Researcher: This site on a bacterial sulfurtransferase mixes prolines, aromatic rings and methionines with exposed backbone and charged side chains, so a binder has to cover greasy surface without stranding polar groups.

The target sequence: MKSVQKLLASTAMAALLALPASAMADHHGEMKVKITPKIGKVSVMHNGKSVDIMRNQDQSHMVNPAFAKTSRKCPPFCIQPMNLGSGVETVGEVEVIHYAKRLSDGDSSVMLVDSRTPEWVTRGTIPGAVNIPFTKLAPSMGADPVTIADQMIEFGAKEQDGMWDFRDAKTIVLFCNGMWCGQSPMSIKTLLRFGYPADKIKWFRGGMQTWEVLGLTIVK

The starting minibinder, 66 residues long: SLEEKMEELKNSPPKKYYDIVEENIDGKEIKNKEQFEDQVLEAMEKAVEDEEVYYGLQYVYEKLFN

Modelled complex:
């Protein structure tokens, strides 16, 4: 009886030593810095290339100096309210990641829009985003009617007899630089003035600043 | 350069917001970039009338200094 128990204990120890392959398994959920407790990274497409959205794995990594300043004057760094109003939903980084995944998986009814000017986008944007600068939508910024019309068609709107039909228009998620940034709010205000349905517009208020503060992947 | 950015604003559709800033700086000497930035910020504080003007002036500021 005692020798059999010792044999079983030795067999159990050998079985534990025989599991180093399962302990060596490296899956997305085992990353040191995760997005959520259950999500290590999310693979999406950007300009036809696969990109992993994840947080920077260097825990000493510091935020991009372009986004490091605090306590700046209002104006121009006035804190935007949580909601823009008019029925436009405000979303955060996890929701943006889910929209980027939906878009990447072939949901052409969704679009992720960087409202910044191209100079900002060349420094980095969110994977899956397209650059549609607020200057191409807002007449107050010099956007001409042909450019505005082309953009509404790109959003899936249909023009009939000088009026826009938004019934098949995309759900668009717009962002810019941060919680003080007016570029995506101006785009959203312009879209609402054209009759774009508010329930098809999402505002990522945190923008690039909160995205980068969280160490999330950018693409150039 | 700052000078190149100023010329770009003068020759682009947002010119009207740049002109608002310039009019509020009129008569002040530009000695260095930091003093110019402070003058622009002060001009913006005086010139902000509504949300649209605020967004236009914010664009001008970002173009010049970011």
């Amino acid at each position: 009886m005692k020798s059999v128990q010792k044999l079983l204990a030795s067999t159990a120890m050998a079985a534990l030593l025989a599991l180093p392959a399962s302990a060596m398994a490296d899956h997305h959920g085992e990353m040191k810095v995760k997005i959520t407790p259950k999500i290590g990274k999310v693979s999406v497409m950007h300009n036809g290339k696969s990109v992993d959205i994840m947080r920077n794995q260097d825990q000493s990594h510091m935020v991009n100096p372009a986004f490091a300043k605090t306590s700046r004057k209002c104006p121009p760094f006035c804190i935007q309210p949580m909601n823009l109003g008019s029925g436009v939903e405000t979303v955060g980084e996890v929701e943006v990641i889910h929209y980027a995944k939906r878009l990447s998986d072939g949901d052409s009814s969704v679009m992720l829009v960087d409202s910044r000017t191209p100079e900002w986008v060349t420094r980095g944007t969110i994977p899956g985003a397209v650059n549609i600068p607020f200057t191409k939508l807002a007449p107050s910024m010099g956007a001409d009617p042909v450019t505005i019309a082309d953009q509404m068609i790109e959003f899936g709107a249909k023009e009939q007899d000088g009026m826009w039909d938004f019934r098949d228009a995309k759900t668009i998620v717009l962002f810019c630089n941060g919680m003080w940034c007016g570029q995506s709010p101006m785009s959203i205000k312009t879209l609402l003035r054209f009759g774009y349905p508010a329930d098809k517009i999402k505002w990522f208020r945190g923008g690039m600043q909160t995205w980068e503060v969280l160490g999330l992947t950018i693409v150039k | 350069s700052l000078e190149e950015k100023m010329e770009e604003l003068k020759n682009s559709p947002p010119k009207k917001y740049y002109d608002i800033v310039e009019e509020n700086i009129d008569g002040k000497e530009i000695k260095n970039k930091e003093q110019f930035e402070d003058q622009v910020l002060e001009a913006m504080e005086k010139a902000v009338e509504d949300e649209e003007v605020y967004y236009g002036l914010q664009y001008v500021y970002e173009k010049l200094f970011n």

Modeller: Every structure and binding effect we discuss is computed rather than measured.

Researcher: Does Lys16Gln strengthen the binder's hold on the target?

Modeller: Yes, it strengthens predicted binding and becomes the incumbent, the design that later mutations build on. In helix 2, Lys16 grazes target Ser140, while glutamine has no lasting contact, and binder Tyr17 loses its packing on target Met141. These contacts do not explain the gain.

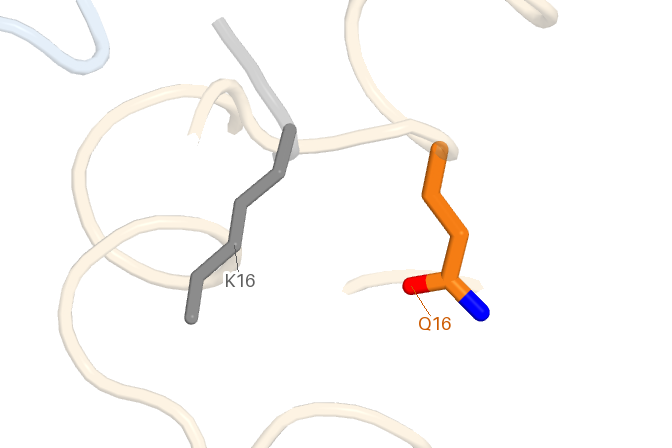
Lys16Gln, with the old binder overlaid on the new pose, the old side chain gray and the new orange; target residues, otherwise blue, are too distant to draw. The close-ups each come from a single predicted structure, whose polar contacts are dashed; only those that persist from model to model count as bonds in the text.

Researcher: Is binding enhanced by Tyr55Leu?

Modeller: No, it is predicted to be greatly diminished. Tyr55, in helix 4, rests against target Gly182 and Met186, and with leucine the binder has no reliable placement. The shorter, branched side chain probably cannot cover the same surface as the ring.

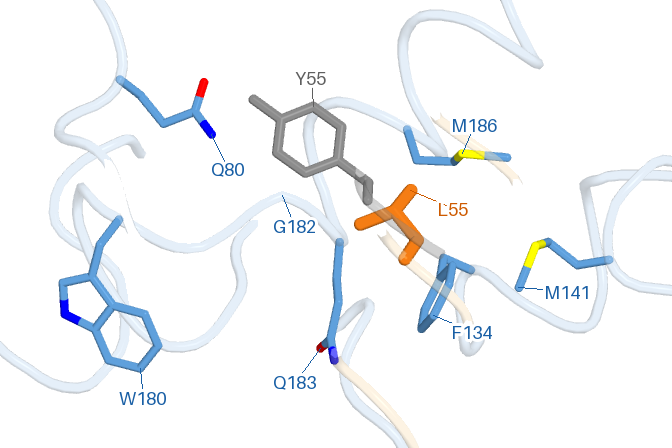
Tyr55Leu among target residues including Gln80, Gly182 and Met186.

Researcher: What happens to binding with Gln58Trp?

Modeller: It is expected to fall sharply. From helix 4, Gln58 hydrogen-bonds to the target backbone at Pro76, Trp180 and Gly182. The variant has no convincing pose, perhaps because a bulky indole cannot reproduce the bonds of an amide, which both donates and accepts.

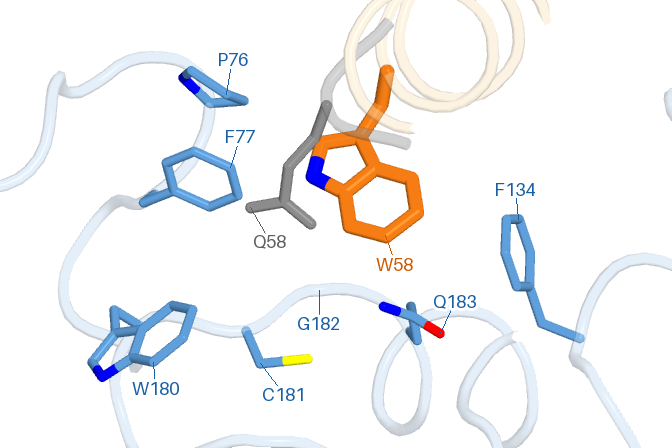
Gln58Trp with target residues including Pro76, Trp180 and Gly182.

Researcher: Does Met6Val/Leu9Glu strengthen the hold?

Modeller: No, modelled binding gets weaker. In helix 1, Met6 has no steady partner and Leu9 only brushes target Pro139. Both replacements lie against target Pro118 in a shifted pose, where binder Leu2 and Lys5 also reach the target. The shift may cost more than the new contacts return, and neither mutation can be blamed separately.

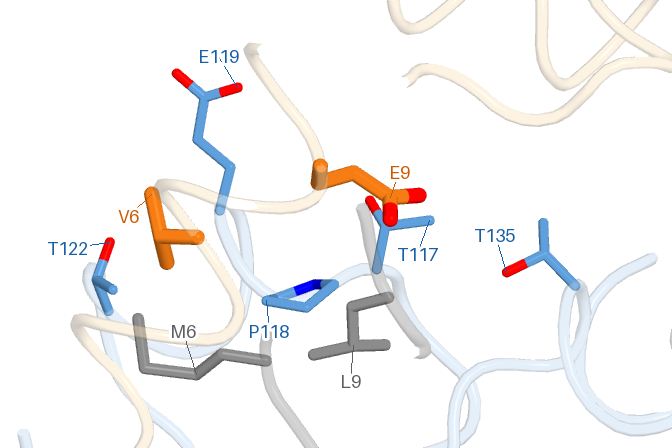
Met6Val/Leu9Glu, with the old binder overlaid on the new pose, near target Thr117, Pro118 and Glu119.

Researcher: Is binding enhanced by Glu52Asn?

Modeller: No, it is diminished in the prediction. Glu52, in helix 4, leans on target Ser140. Asparagine instead hydrogen-bonds to target Lys189, and binder Gln16 gains a bond to the backbone of target Ser140. Losing a negative charge near that lysine may outweigh both bonds.

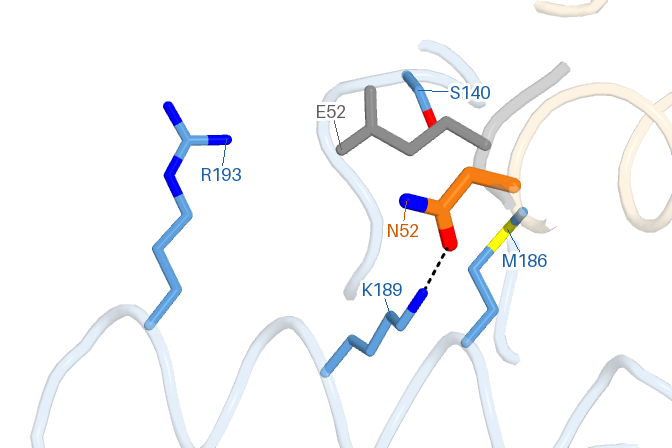
Glu52Asn with target Ser140, Met186, Lys189 and Arg193.

Researcher: What happens with Tyr55Arg?

Modeller: Predicted binding drops steeply. Tyrosine's packing on target Gly182 and Met186 gives way to an uncertain pose. Arginine has length, but its flexible, charged side chain seems a poor substitute for a ring on this largely nonpolar patch.

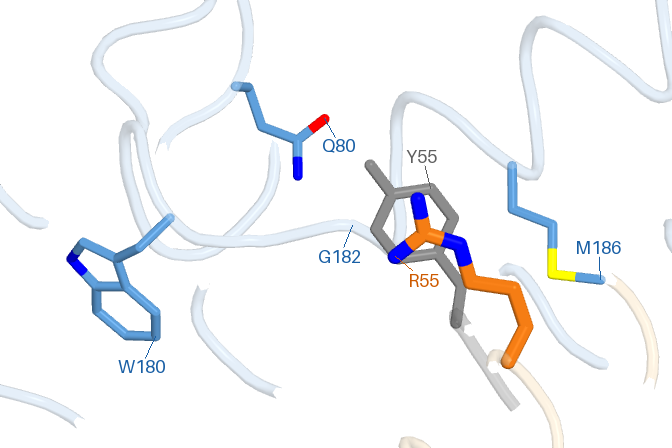
Tyr55Arg with target Gln80, Trp180, Gly182 and Met186.

Researcher: Does Leu9Tyr strengthen binding?

Modeller: No, computed binding stays roughly where it was, and the incumbent stands. Leucine's light touch on target Pro139 disappears, and tyrosine finds no steady partner. The salt bridge from binder Lys63 to target Glu119 also goes, suggesting that neither contact is decisive here.

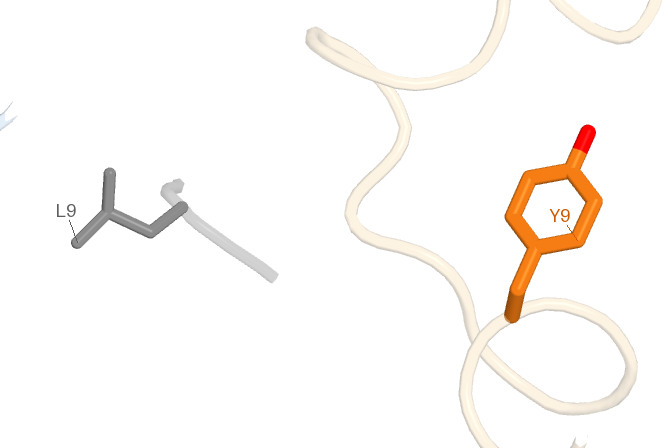
Leu9Tyr, with the old binder overlaid on the new pose and no target residue near enough to draw.

Researcher: Is binding enhanced by Gln58Tyr?

Modeller: No, modelled binding is severely diminished, and the binder cannot be placed with confidence. Tyrosine can hydrogen-bond, but its hydroxyl sits beyond a rigid ring, probably out of position for the target backbone groups that glutamine reaches at Pro76, Trp180 and Gly182.

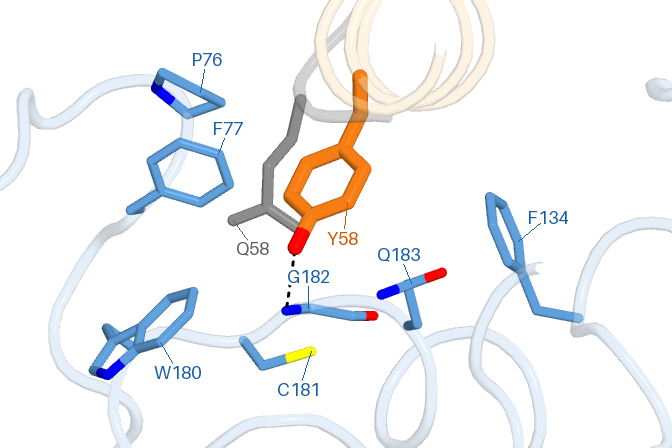
Gln58Tyr with target residues including Pro76, Phe77, Trp180 and Gly182.

Researcher: What happens with Leu41Ile/Glu52Asp?

Modeller: Binding is predicted to go up, and both mutations enter the incumbent. In helix 3, Leu41 sits against target Pro76, whereas isoleucine skims target Lys73, Pro75 and Pro76. Asp52 keeps glutamate's contact with target Ser140 and adds a salt bridge to target Lys189. That bridge is a plausible cause, given how the similarly sized but neutral asparagine fares, although this trial does not separate the mutations.

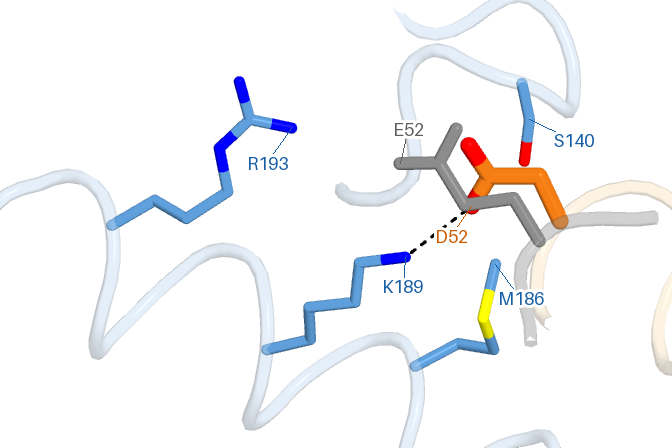
Glu52Asp with target Ser140, Met186, Lys189 and Arg193.

Researcher: Does Gln58Ile strengthen the hold?

Modeller: No, predicted binding gets far weaker, with no dependable pose. Isoleucine's side chain cannot hydrogen-bond to the target backbone at Pro76, Trp180 or Gly182. Since it fares badly without an aromatic's bulk, the missing amide is the likely common problem at this position.

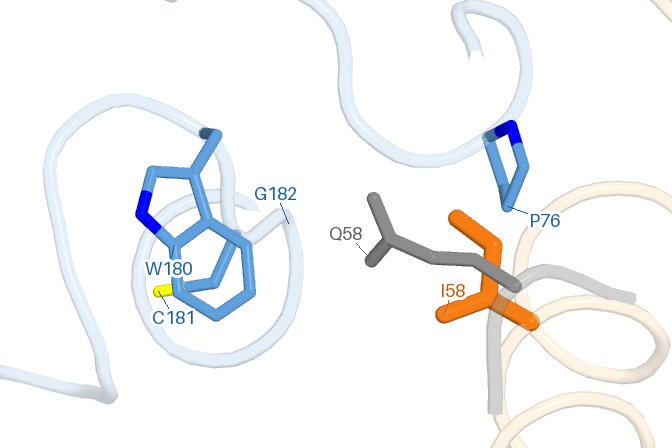
Gln58Ile with target Pro76, Trp180, Cys181 and Gly182.

Researcher: Is binding enhanced by Ser12Phe?

Modeller: No, computed binding is diminished. This loop serine has no regular partner, while phenylalanine meets target Met141 and binder Pro13 settles against target Met141 and Gly142. However, binder Asp52 loses its bridge to target Lys189, and binder Gln58 its packing on target Trp180. The new nonpolar contact apparently comes at helix 4's expense.

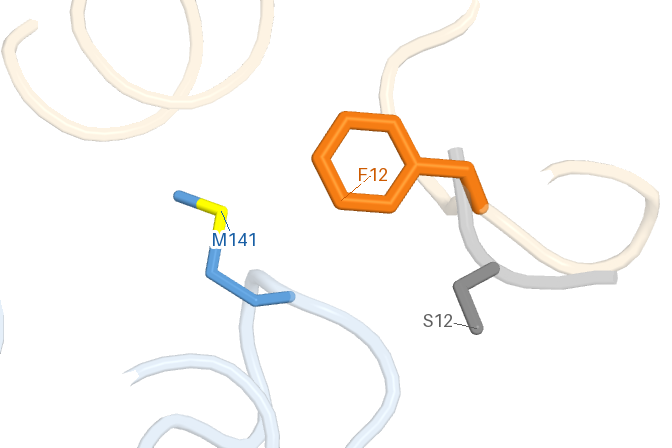
Ser12Phe with target Met141.

Researcher: What happens with Glu51Val/Tyr55Leu?

Modeller: Expected binding falls a long way, leaving no trustworthy pose. The incumbent's Glu51, in helix 4, forms a salt bridge with target Lys189, while its Tyr55 covers target Gly182 and Met186 and hydrogen-bonds to target Gln80. Tyr55Leu alone is already very damaging in an earlier incumbent, so the effect of Glu51Val remains unknown.

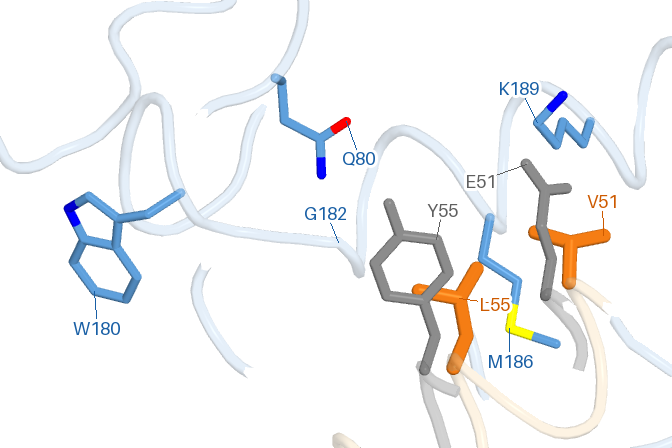
Glu51Val/Tyr55Leu with target Gln80, Trp180, Gly182, Met186 and Lys189.

Researcher: Does Gln16Lys strengthen binding?

Modeller: Yes, modelled binding strengthens, so the starting lysine returns to the incumbent. It brushes target Ser140, where glutamine makes no steady contact. Binder Tyr59 gains packing on target Thr135, but binder Gln58 loses packing on target Trp180, and binder Glu62 nears the like-charged target Glu119. These mixed changes offer no clear explanation. With the opposite swap favored earlier, the preference may depend on the rest of the binder.

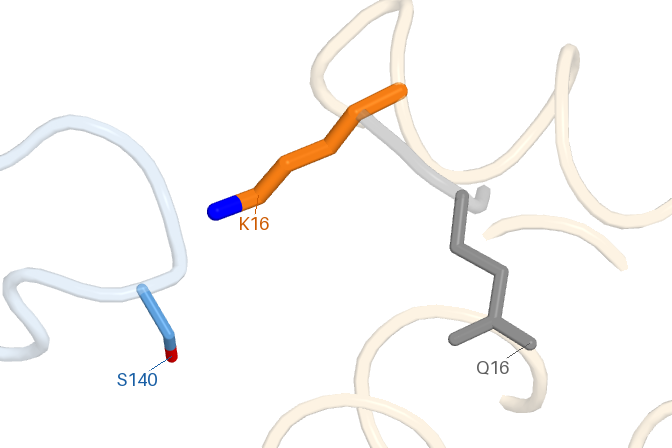
Gln16Lys, with the old binder overlaid on the new pose, beside target Ser140.

Researcher: Is binding enhanced by Pro14Lys?

Modeller: No, it is predicted to be heavily diminished. Pro14 lies in a loop against target Met141, and the lysine variant has no well-defined pose. A charged side chain probably suits that greasy neighbor poorly.

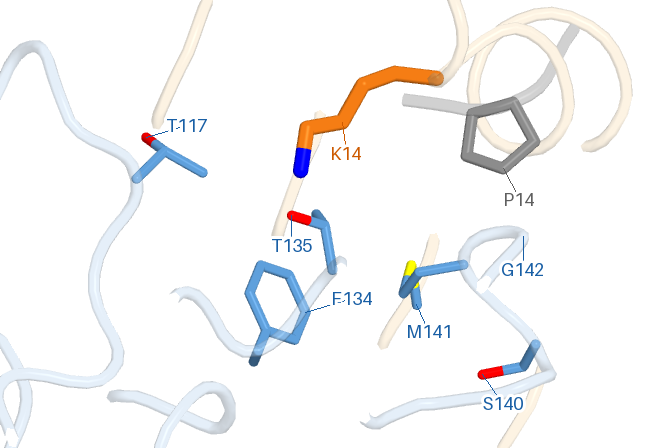
Pro14Lys, laid onto the earlier design's pose, with target residues including Ser140, Met141 and Gly142.

Researcher: What happens with Pro14Leu?

Modeller: Predicted binding stays put, and the incumbent keeps proline. Leucine preserves the contact with target Met141. Elsewhere, binder Lys16 and Asp52 gain hydrogen bonds to target Ser140, while binder Glu62 loses one to target Trp120. Set beside lysine, this suggests that nonpolar character matters more here than proline's rigidity.

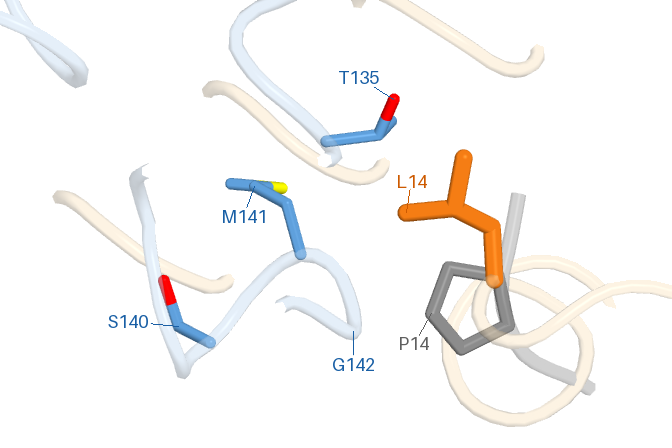
Pro14Leu with target Thr135, Ser140, Met141 and Gly142.

Researcher: Does Tyr59Val strengthen the hold?

Modeller: No, computed binding gets much weaker. Tyr59, in helix 4, spans target Thr117, Phe134 and Thr135, whereas valine contacts target Gln183 instead. The bridge from binder Asp52 to target Lys189 also disappears. Valine is probably too small to fill the ring's place.

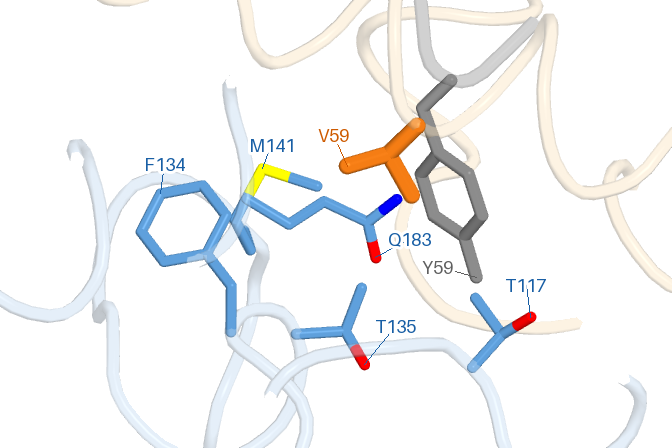
Tyr59Val with target Thr117, Phe134, Thr135, Met141 and Gln183.

Researcher: Is binding enhanced by Asn24Lys/Gln35Lys?

Modeller: No, predicted binding is diminished. These positions, in helices 2 and 3, have no persistent target contact before or after. Elsewhere, binder Ile41 leaves target Pro75, binder Tyr59 trades target Thr135 for Met141, and binder Glu62 gains a hydrogen bond to target Trp180. The contacts neither explain the loss nor single out one lysine.

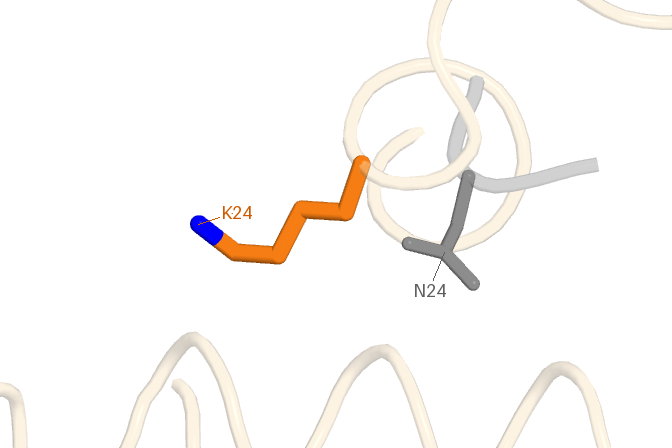
Asn24Lys, with no target residue near enough to draw.

Researcher: Which design ranks highest overall?

Modeller: The incumbent after Gln16Lys, which differs from the start only by Leu41Ile/Glu52Asp. Its predicted binding is far better than the start's, and its interface is modelled with confidence.

Its sequence: SLEEKMEELKNSPPKKYYDIVEENIDGKEIKNKEQFEDQVIEAMEKAVEDEDVYYGLQYVYEKLFN

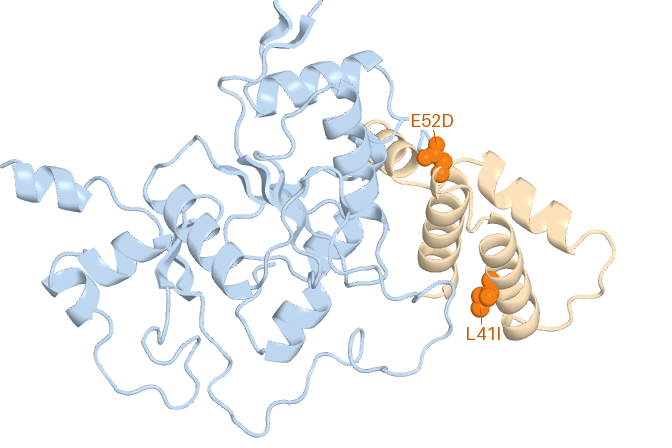
The whole final complex, with the target pale blue, the binder pale orange and the side chains that differ from the start as orange spheres.

Researcher: What does this target want from a binder?

Modeller: The predictions favor an interface centered on binder helix 4. Position 58 wants glutamine, whose amide bonds to the target backbone at Pro76, Trp180 and Gly182. Tyrosine is preferred at 55, over target Gly182 and Met186, and at 59, against target Thr117, Phe134 and Thr135.

Around that core, they favor an acid at binder position 52, near target Lys189, which binder Glu51 also engages. The best combination tried pairs Asp52 with Ile41, the latter beside target Lys73 and Pro75. Binder position 14 suits a nonpolar residue, proline or leucine, against target Met141.

They argue against aromatic or purely hydrocarbon replacements for Gln58, giving up the ring at 55 or 59, neutralizing position 52 and putting lysine at 14. Extra contacts from helix 1 or the following loop also appear unhelpful when they shift the pose or cost helix 4 its own contacts.